# Designing a minibinder against CheD

The target is the probable bacterial chemoreceptor glutamine deamidase CheD.

Target sequence: MLNVGIGEIAVLDKPGKIGAIGLGSCVAVAMYDPIAKVGGMVHVLLPDSRGQKTELPGKFANTGVPYLLKLMEQKGARKDRIIVKIAGGASLMNVSVGNFGDIGKRNIEAVKEQLNALGLRLQGEDTGGNEGRTFILDLATGTFTVKTARSGLRQI

Starting binder sequence: SREGEEVRRIVDEMSRKLEKALRRGEFEKARRIFEKYISELERRAEDLERRGLGEKYFSLEDVFYMRGQYLALVIDAKMERASQ

Computed backbone of the complex, before any changes:
């Protein structure tokens, strides 16, 4: 399985699994084109780059989600066929430093805003709450799976 | 349950102290606070896992996720101060 760490992006155009392990407040966005057999994932840490340069465009929702789409399209995916599902955005510590509240909730909202702006329809999610998650895209089957400690594996 | 309540109490206390330190830009203090509390939480997670109760109440996976959230909080706080 190809692991997508914090701020990383991966795209495959052949059978395999892409996963994000350790989703606390981070949100993983998975995209899959079932016709082109192209899939990808980004592991978003924070909602907004705020105009600052970043070595990892996947670190922020506003840079990472558009860049994932770009990489998908470069591999032959088409936006009108892409299935999008997301997971993560939990709150394990009730801490708010900025003016905008919980980082997990802010990440979920920022990702959804980017998907809307790009004309992508969100077709599944497992977000929020207080549990960490693992999110896996299997390109061989086109399935999206979430694992939590308390609920085990399930498709979304 | 008592195990769940005890862990929650420790997390809540850490969270309050972290929030205060991070809002004031006291990053070294925030680090010392986090390291103190996360070490205690890790020890409790190890004990609960040995008793077969980790998945039910609190596990080493939860500690791992909390470290990730701490990273995000520190970066968010630093970016907020840089924009002032």
């Amino acid at each position: 399985m190809l692991n997508v760490g914090i701020g990383e992006i991966a795209v495959l155009d052949k059978p395999g699994k892409i996963g994000a392990i350790g989703l606390g407040s981070c949100v993983a966005v998975a995209m899959y084109d079932p016709i082109a057999k192209v899939g990808g994932m980004v592991h978003v840490l924070l909602p907004d780059s705020r105009g600052q340069k970043t070595e990892l465009p996947g670190k922020f929702a506003n840079t990472g989600v558009p860049y994932l789409l770009k990489l998908m399209e470069q591999k032959g995916a088409r936006k009108d066929r892409i299935i999008v599902k997301i997971a993560g955005g939990a709150s394990l510590m009730n801490v708010s430093v900025g003016n905008f509240g919980d980082i997990g909730k802010r990440n979920i909202e920022a990702v959804k805003e980017q998907l809307n702006a790009l004309g992508l329809r969100l077709q599944g999610e497992d977000t929020g709450g207080n549990e960490g998650r693992t999110f896996i895209l299997d390109l061989a089957t086109g399935t999206f799976t979430v694992k939590t400690a308390r609920s085990g594996l399930r498709q979304i | 349950s008592r195990e769940g309540e005890e862990v929650r109490r420790i997390v809540d206390e850490m969270s309050r102290k972290l929030e205060k330190a991070l809002r004031r830009g006291e990053f070294e203090k925030a680090r010392r606070i986090f390291e103190k509390y996360i070490s205690e939480l890790e020890r409790r997670a190890e004990d609960l896992e040995r008793r077969g109760l980790g998945e039910k109440y609190f596990s080493l996976e939860d500690v791992f996720y909390m470290r990730g959230q701490y990273l995000a909080l520190v970066i968010d706080a630093k970016m907020e101060r840089a924009s002032q």

All structures and binding outcomes here are predicted by computation rather than measured in a laboratory.

## Along the binder's fourth helix

Trial 1. Does M66F compromise predicted binding relative to the starting design, the initial baseline?

Result: No, it roughly matches it, and the baseline stays. Like methionine, the binder's Phe66 rests against target Leu92 and Met93, suggesting that either hydrophobic side chain suits this patch.

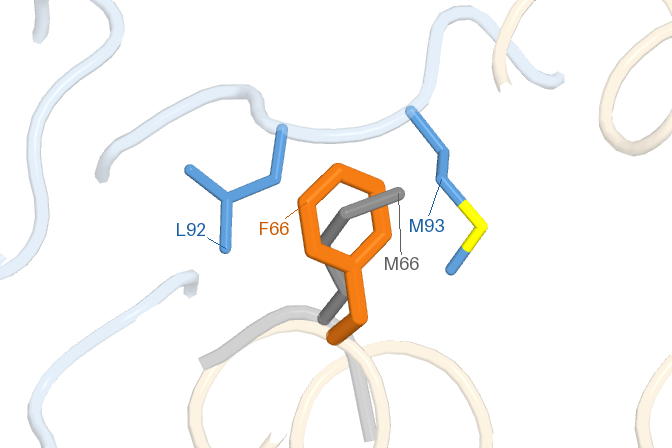
M66F beside target Leu92 and Met93, with the old side chain gray, the new one orange and target residues blue. In every panel, a dashed line is a polar contact in that particular model; some don't hold up in repeat predictions, and the text doesn't count them.

Trial 2. Is the S83L variant predicted to bind less well than the baseline?

Result: Yes, far less well, so it is dropped. The binder's Ser83 only grazes target Arg50. Leucine makes fuller contact, while binder Ala77 loses target Val97. These small shifts do not readily explain so large a loss.

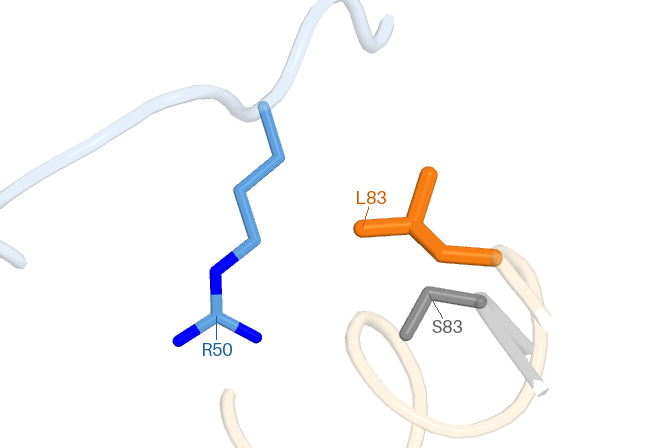
S83L beside target Arg50.

Trial 3. Does D62Q damage modelled binding?

Result: It doesn't; predicted binding is about level, and Asp62 stays in the binder. Aspartate merely brushes target Leu92 and Arg150, and glutamine brushes only Leu92, so the charge seems to contribute little.

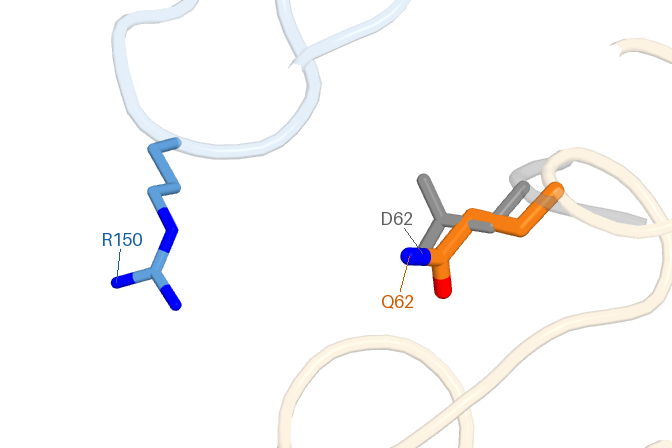
D62Q near target Arg150.

Trial 4. Any predicted binding penalty from Q69E?

Result: None; it's a bonus, and this becomes the baseline. The binder's Glu69 keeps glutamine's hydrogen bonds to the backbone of target Leu92 and Met93, and now nestles against Ser91 and Leu92 as well as Met93. Binder Ser15 gains a hydrogen bond to the Met93 backbone, while binder Val11 and Phe34 lose touch with that residue. A carboxylate may accept backbone hydrogen bonds more strongly in this setting.

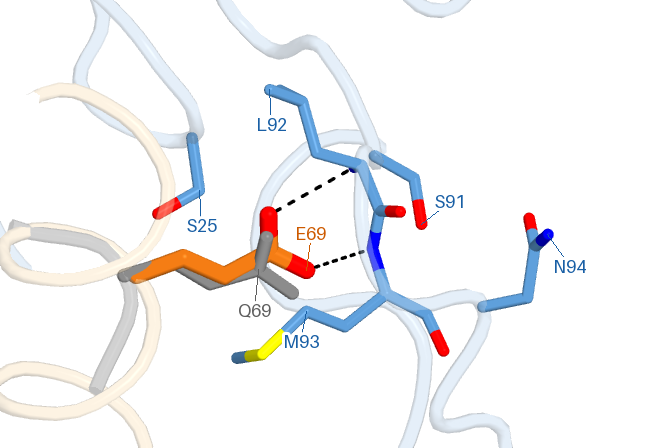
Q69E among target Ser91, Leu92 and Met93.

Trial 5. Does D76S compromise predicted binding relative to the baseline?

Result: Yes, it compromises it and is discarded. The binder's Asp76 forms salt bridges with target Arg50 and Arg106 and lies against Leu46 and Ile103. Small, neutral serine trades all this for contact with target Phe100. Losing the charge pairing probably accounts for much of the cost.

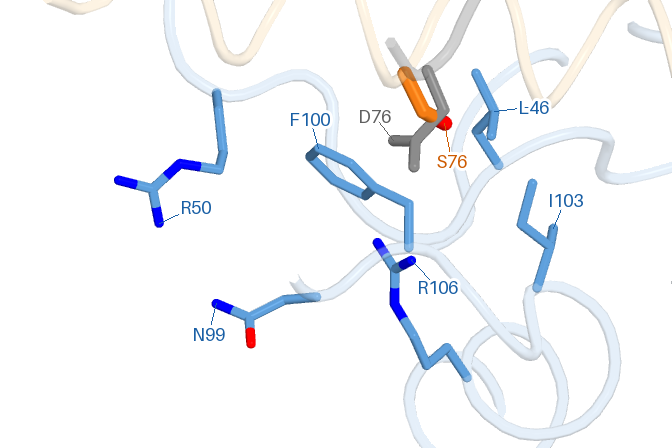
D76S with target Leu46, Arg50, Phe100, Ile103 and Arg106.

Trial 6. Is the Y65L variant expected to bind less well than the baseline?

Result: No, it is predicted to bind better and is carried forward. The binder's Tyr65 meets target Gly22, Leu92 and Gly132; leucine keeps the first two and exchanges Gly132 for Gly24. Glycines leave the backbone exposed, and a compact aliphatic group may fit against it better than a ring. The gain comes despite lost contacts elsewhere, including binder Phe64 with target Gly22.

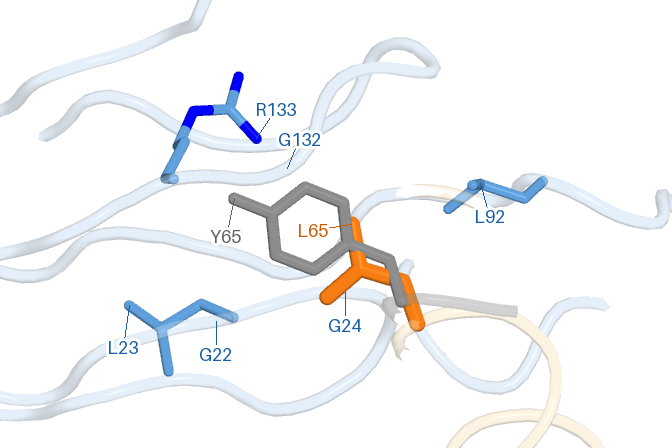
Y65L with target Gly22, Gly24, Leu92 and Gly132.

Trial 7. Does E80D damage computed binding?

Result: It doesn't; predicted binding is stable, and the baseline keeps Glu80. The shorter aspartate preserves the salt bridge to target Arg50 but gives up contact with Phe100 and a hydrogen bond to Asn99, which therefore look dispensable.

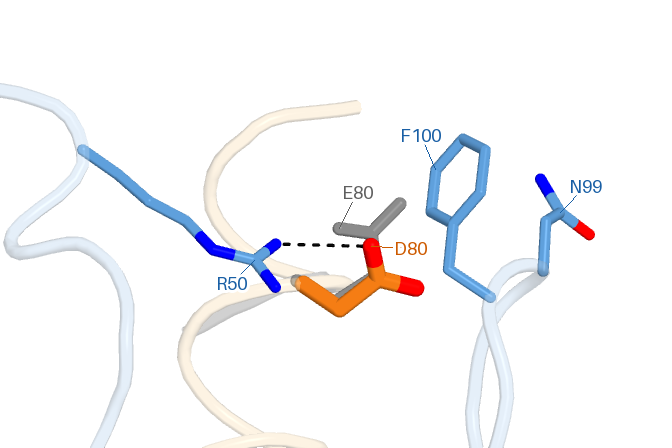
E80D with target Arg50, Asn99 and Phe100.

Trial 8. Any predicted penalty from G68I together with E69Q?

Result: None; the pair is a bonus and enters the baseline. The binder's Gly68 hardly reaches target Leu45, whereas Ile68 sits against target Ile6. Restored binder Gln69 keeps the backbone hydrogen bonds and touches target Ser25 in place of Ser91. Binder Val11 and Phe34 regain target Met93, and binder Ser15 shifts its hydrogen bond to the backbone of target Asn94. The new hydrophobic contact is a plausible cause, but neither change can be credited alone.

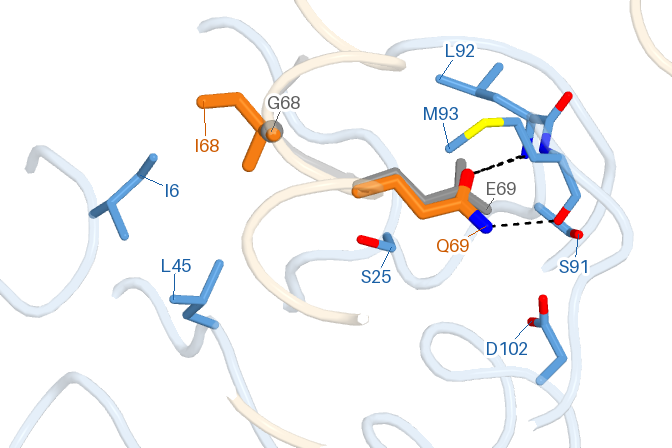
G68I and E69Q with target Ile6, Ser25, Leu45, Leu92 and Met93.

Trial 9. Do Q69L and E80G together compromise predicted binding?

Result: Yes, they compromise it, and neither is kept. The binder's Leu69 touches target Leu92, Met93 and Ile103, but its side chain cannot make glutamine's hydrogen bonds. Binder Glu80 has only glancing contacts in this baseline, and glycine likewise just skims target Arg50. The lost hydrogen bonds may matter, though glycine could also destabilize the helix.

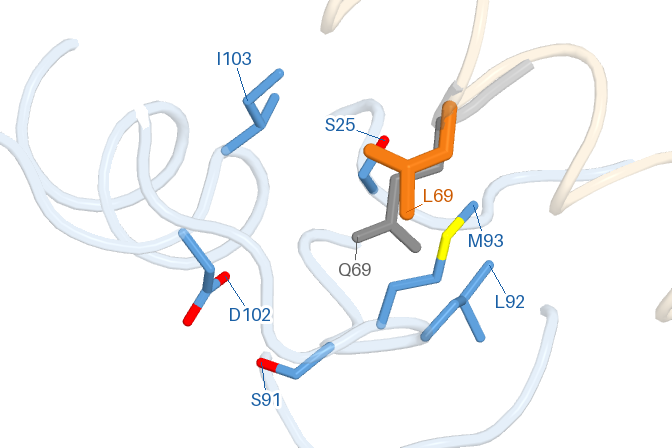
Q69L with target Ser25, Leu92, Met93 and Ile103.

## The other helices and the interface rim

Trial 10. Is the L48F variant predicted to bind less well than the baseline?

Result: No, about as well, and the baseline stands. Neither side chain at this position in the binder's second helix makes lasting contact with the target, which fits the neutral outcome.

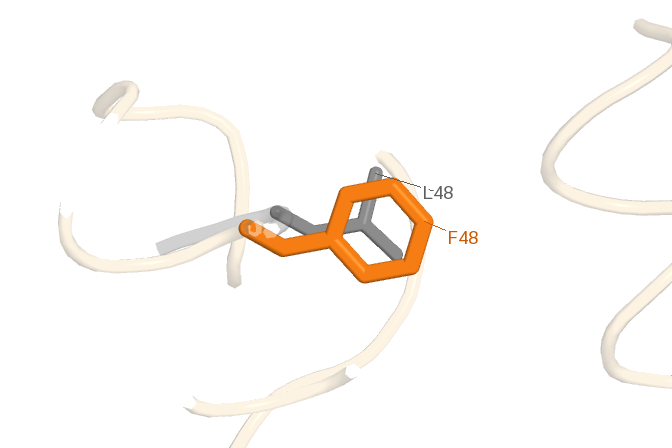
L48F, with no target residue close enough to be drawn.

Trial 11. Does combining E19T with M66W damage modelled binding?

Result: It doesn't; predicted binding holds about steady, and neither change is adopted. In the binder's first helix, Glu19 lies along target Val95 and Ser96, while threonine meets Met93, Val97 and Phe100. Nearby contacts reshuffle, with binder Val11 and Met14 losing target Met93. Binder Trp66 covers target Leu92 and Met93 as methionine does. Gains and losses may cancel.

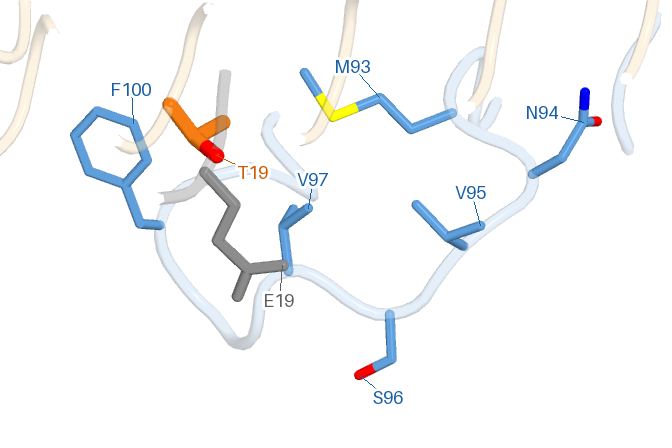
E19T with target Met93, Val95, Ser96, Val97 and Phe100.

Trial 12. Any computed binding penalty from E80N?

Result: None, and no clear bonus either, so the binder keeps Glu80. Near the end of the fourth helix, asparagine replaces glutamate's faint contacts with a hydrogen bond to target Arg50. A negative charge appears optional here.

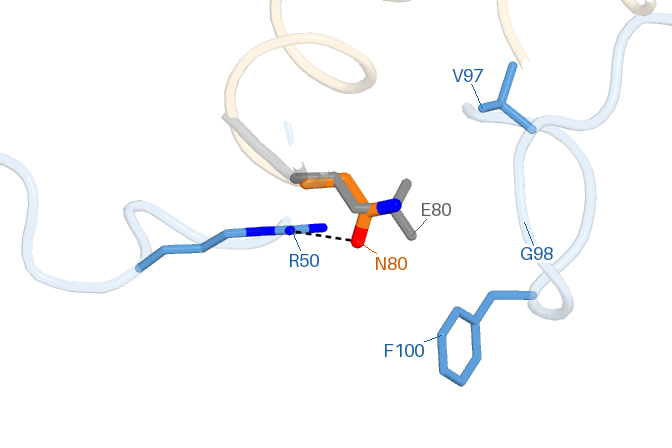
E80N with target Arg50, Val97 and Phe100.

Trial 13. Does L22I compromise predicted binding relative to the baseline?

Result: Yes, severely, and it is rejected. Leu22 in the binder's first helix leans on target Val97. The variant cannot be placed reliably on the target, so its contacts are unknown. Isoleucine branches closer to the backbone, which might disturb the helix or its packing.

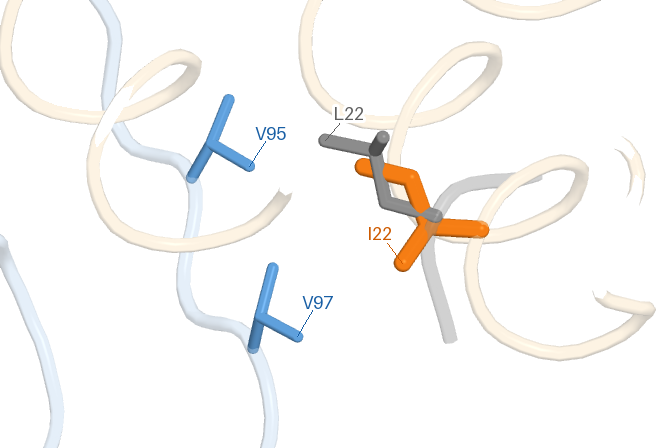
L22I laid onto the baseline's pose, beside target Val95 and Val97.

Trial 14. Is the R23K variant expected to bind less well than the baseline?

Result: No, just about as well, and the baseline is unchanged. The binder's Arg23, also in the first helix, hydrogen-bonds to the backbone of target Ser96, which lysine scarcely reaches. That bond may be expendable, or offset by closer contact between binder Glu80 and target Arg50.

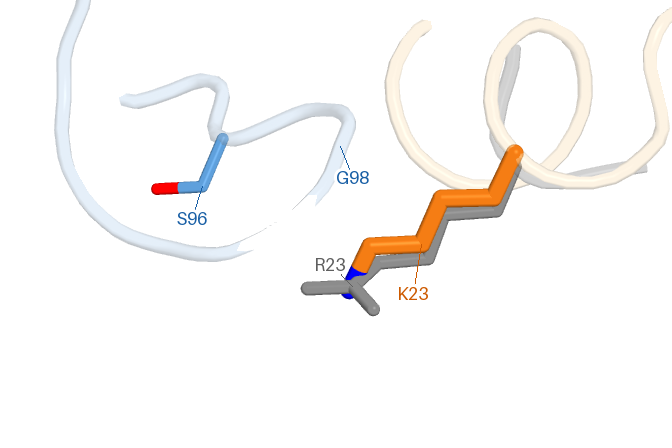
R23K near target Ser96 and Gly98.

## The central face of the fourth helix

Trial 15. Does L65F damage predicted binding?

Result: It does; modelled binding suffers, and the binder keeps Leu65. Phenylalanine retains leucine's contacts with target Gly22, Leu23, Gly24 and Leu92 and, like tyrosine, reaches Gly132. Meanwhile binder Gln69 loses target Ser25, and binder Glu55 loses target Ala149. Both aromatic residues fare worse than leucine, suggesting that a ring is too bulky here.

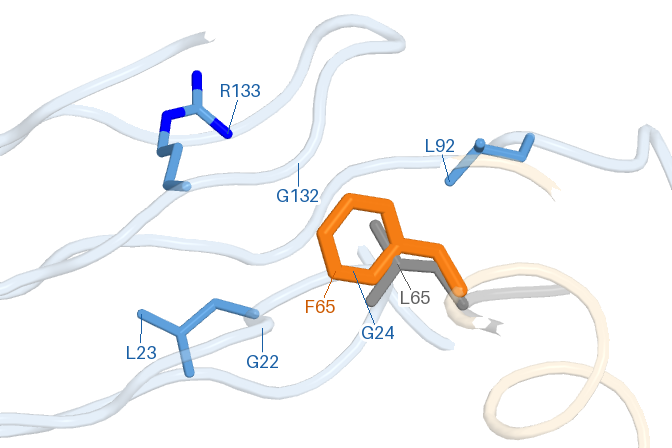
L65F with target Gly22, Leu23, Gly24, Leu92 and Gly132.

Trial 16. Any predicted binding penalty from A72K?

Result: Yes, a large one, so the binder keeps Ala72. Its methyl group tucks against target Leu45 and Leu46. No dependable arrangement emerges for the variant, but a long, charged lysine probably cannot fit this close hydrophobic contact.

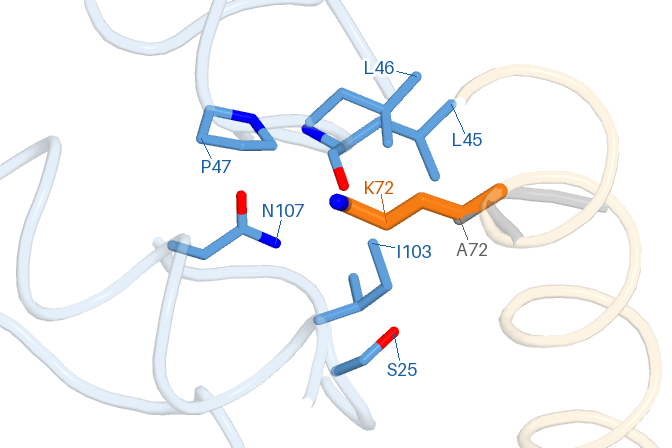
A72K laid onto the baseline's pose, near target Leu45, Leu46 and Ile103.

Trial 17. Do E55T and Q69M together compromise predicted binding?

Result: Yes, greatly, and both are dropped. Glu55 in the binder's third helix touches target Ala149, while binder Gln69 hydrogen-bonds to the backbone of target Leu92 and Met93. Methionine cannot reproduce those bonds, echoing Q69L. However, the variant's placement is uncertain, and the effects of the two changes cannot be separated.

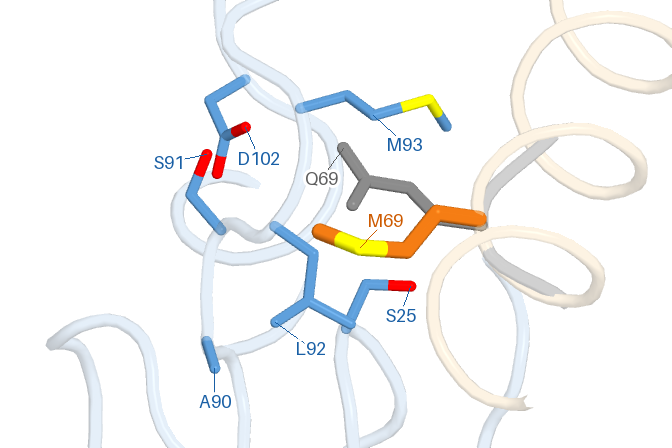
Q69M laid onto the baseline's pose, near target Ser25, Leu92 and Met93.

## The interface as a whole

The best design comes from trial 8 and is predicted to bind far better than the start, with a confidently modelled interface. It carries Y65L and G68I, with position 69 back at glutamine.

Final binder sequence: SREGEEVRRIVDEMSRKLEKALRRGEFEKARRIFEKYISELERRAEDLERRGLGEKYFSLEDVFLMRIQYLALVIDAKMERASQ

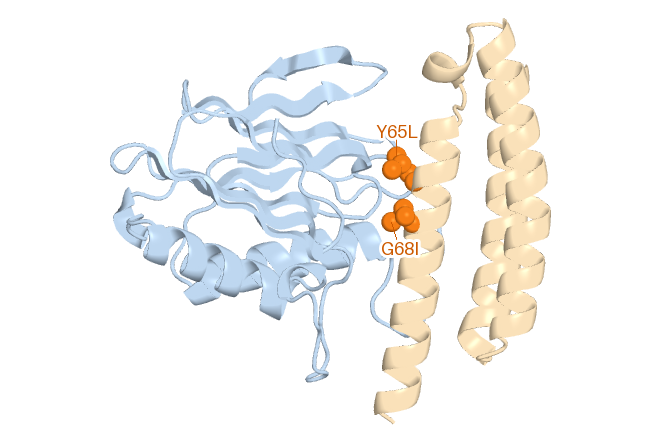
The final complex, with the target pale blue, the binder pale orange and the side chains that differ from the start as orange spheres.

The predictions favor a binder whose fourth helix carries most of the interface. That helix does best with leucine at 65 against target Gly22 to Gly24, a small residue at 72 against target Leu45 and Leu46, and an acidic residue at 76 paired with target Arg50 and Arg106. Position 69 appears to need glutamine or glutamate to hydrogen-bond with the backbone of target Leu92 and Met93. Isoleucine at 68, reaching target Ile6, is favored in combination with binder Gln69. In the first helix, leucine is preferred at 22, against target Val97.

Binder position 66 accepts several large hydrophobic side chains, and the single changes at 23, 48, 62 and 80 make little predicted difference. The predictions argue against aromatic rings at 65, lysine at 72, serine at 76, isoleucine at 22 and leucine at 83. Nonpolar residues at 69 also look unfavorable, though that evidence comes only from paired changes.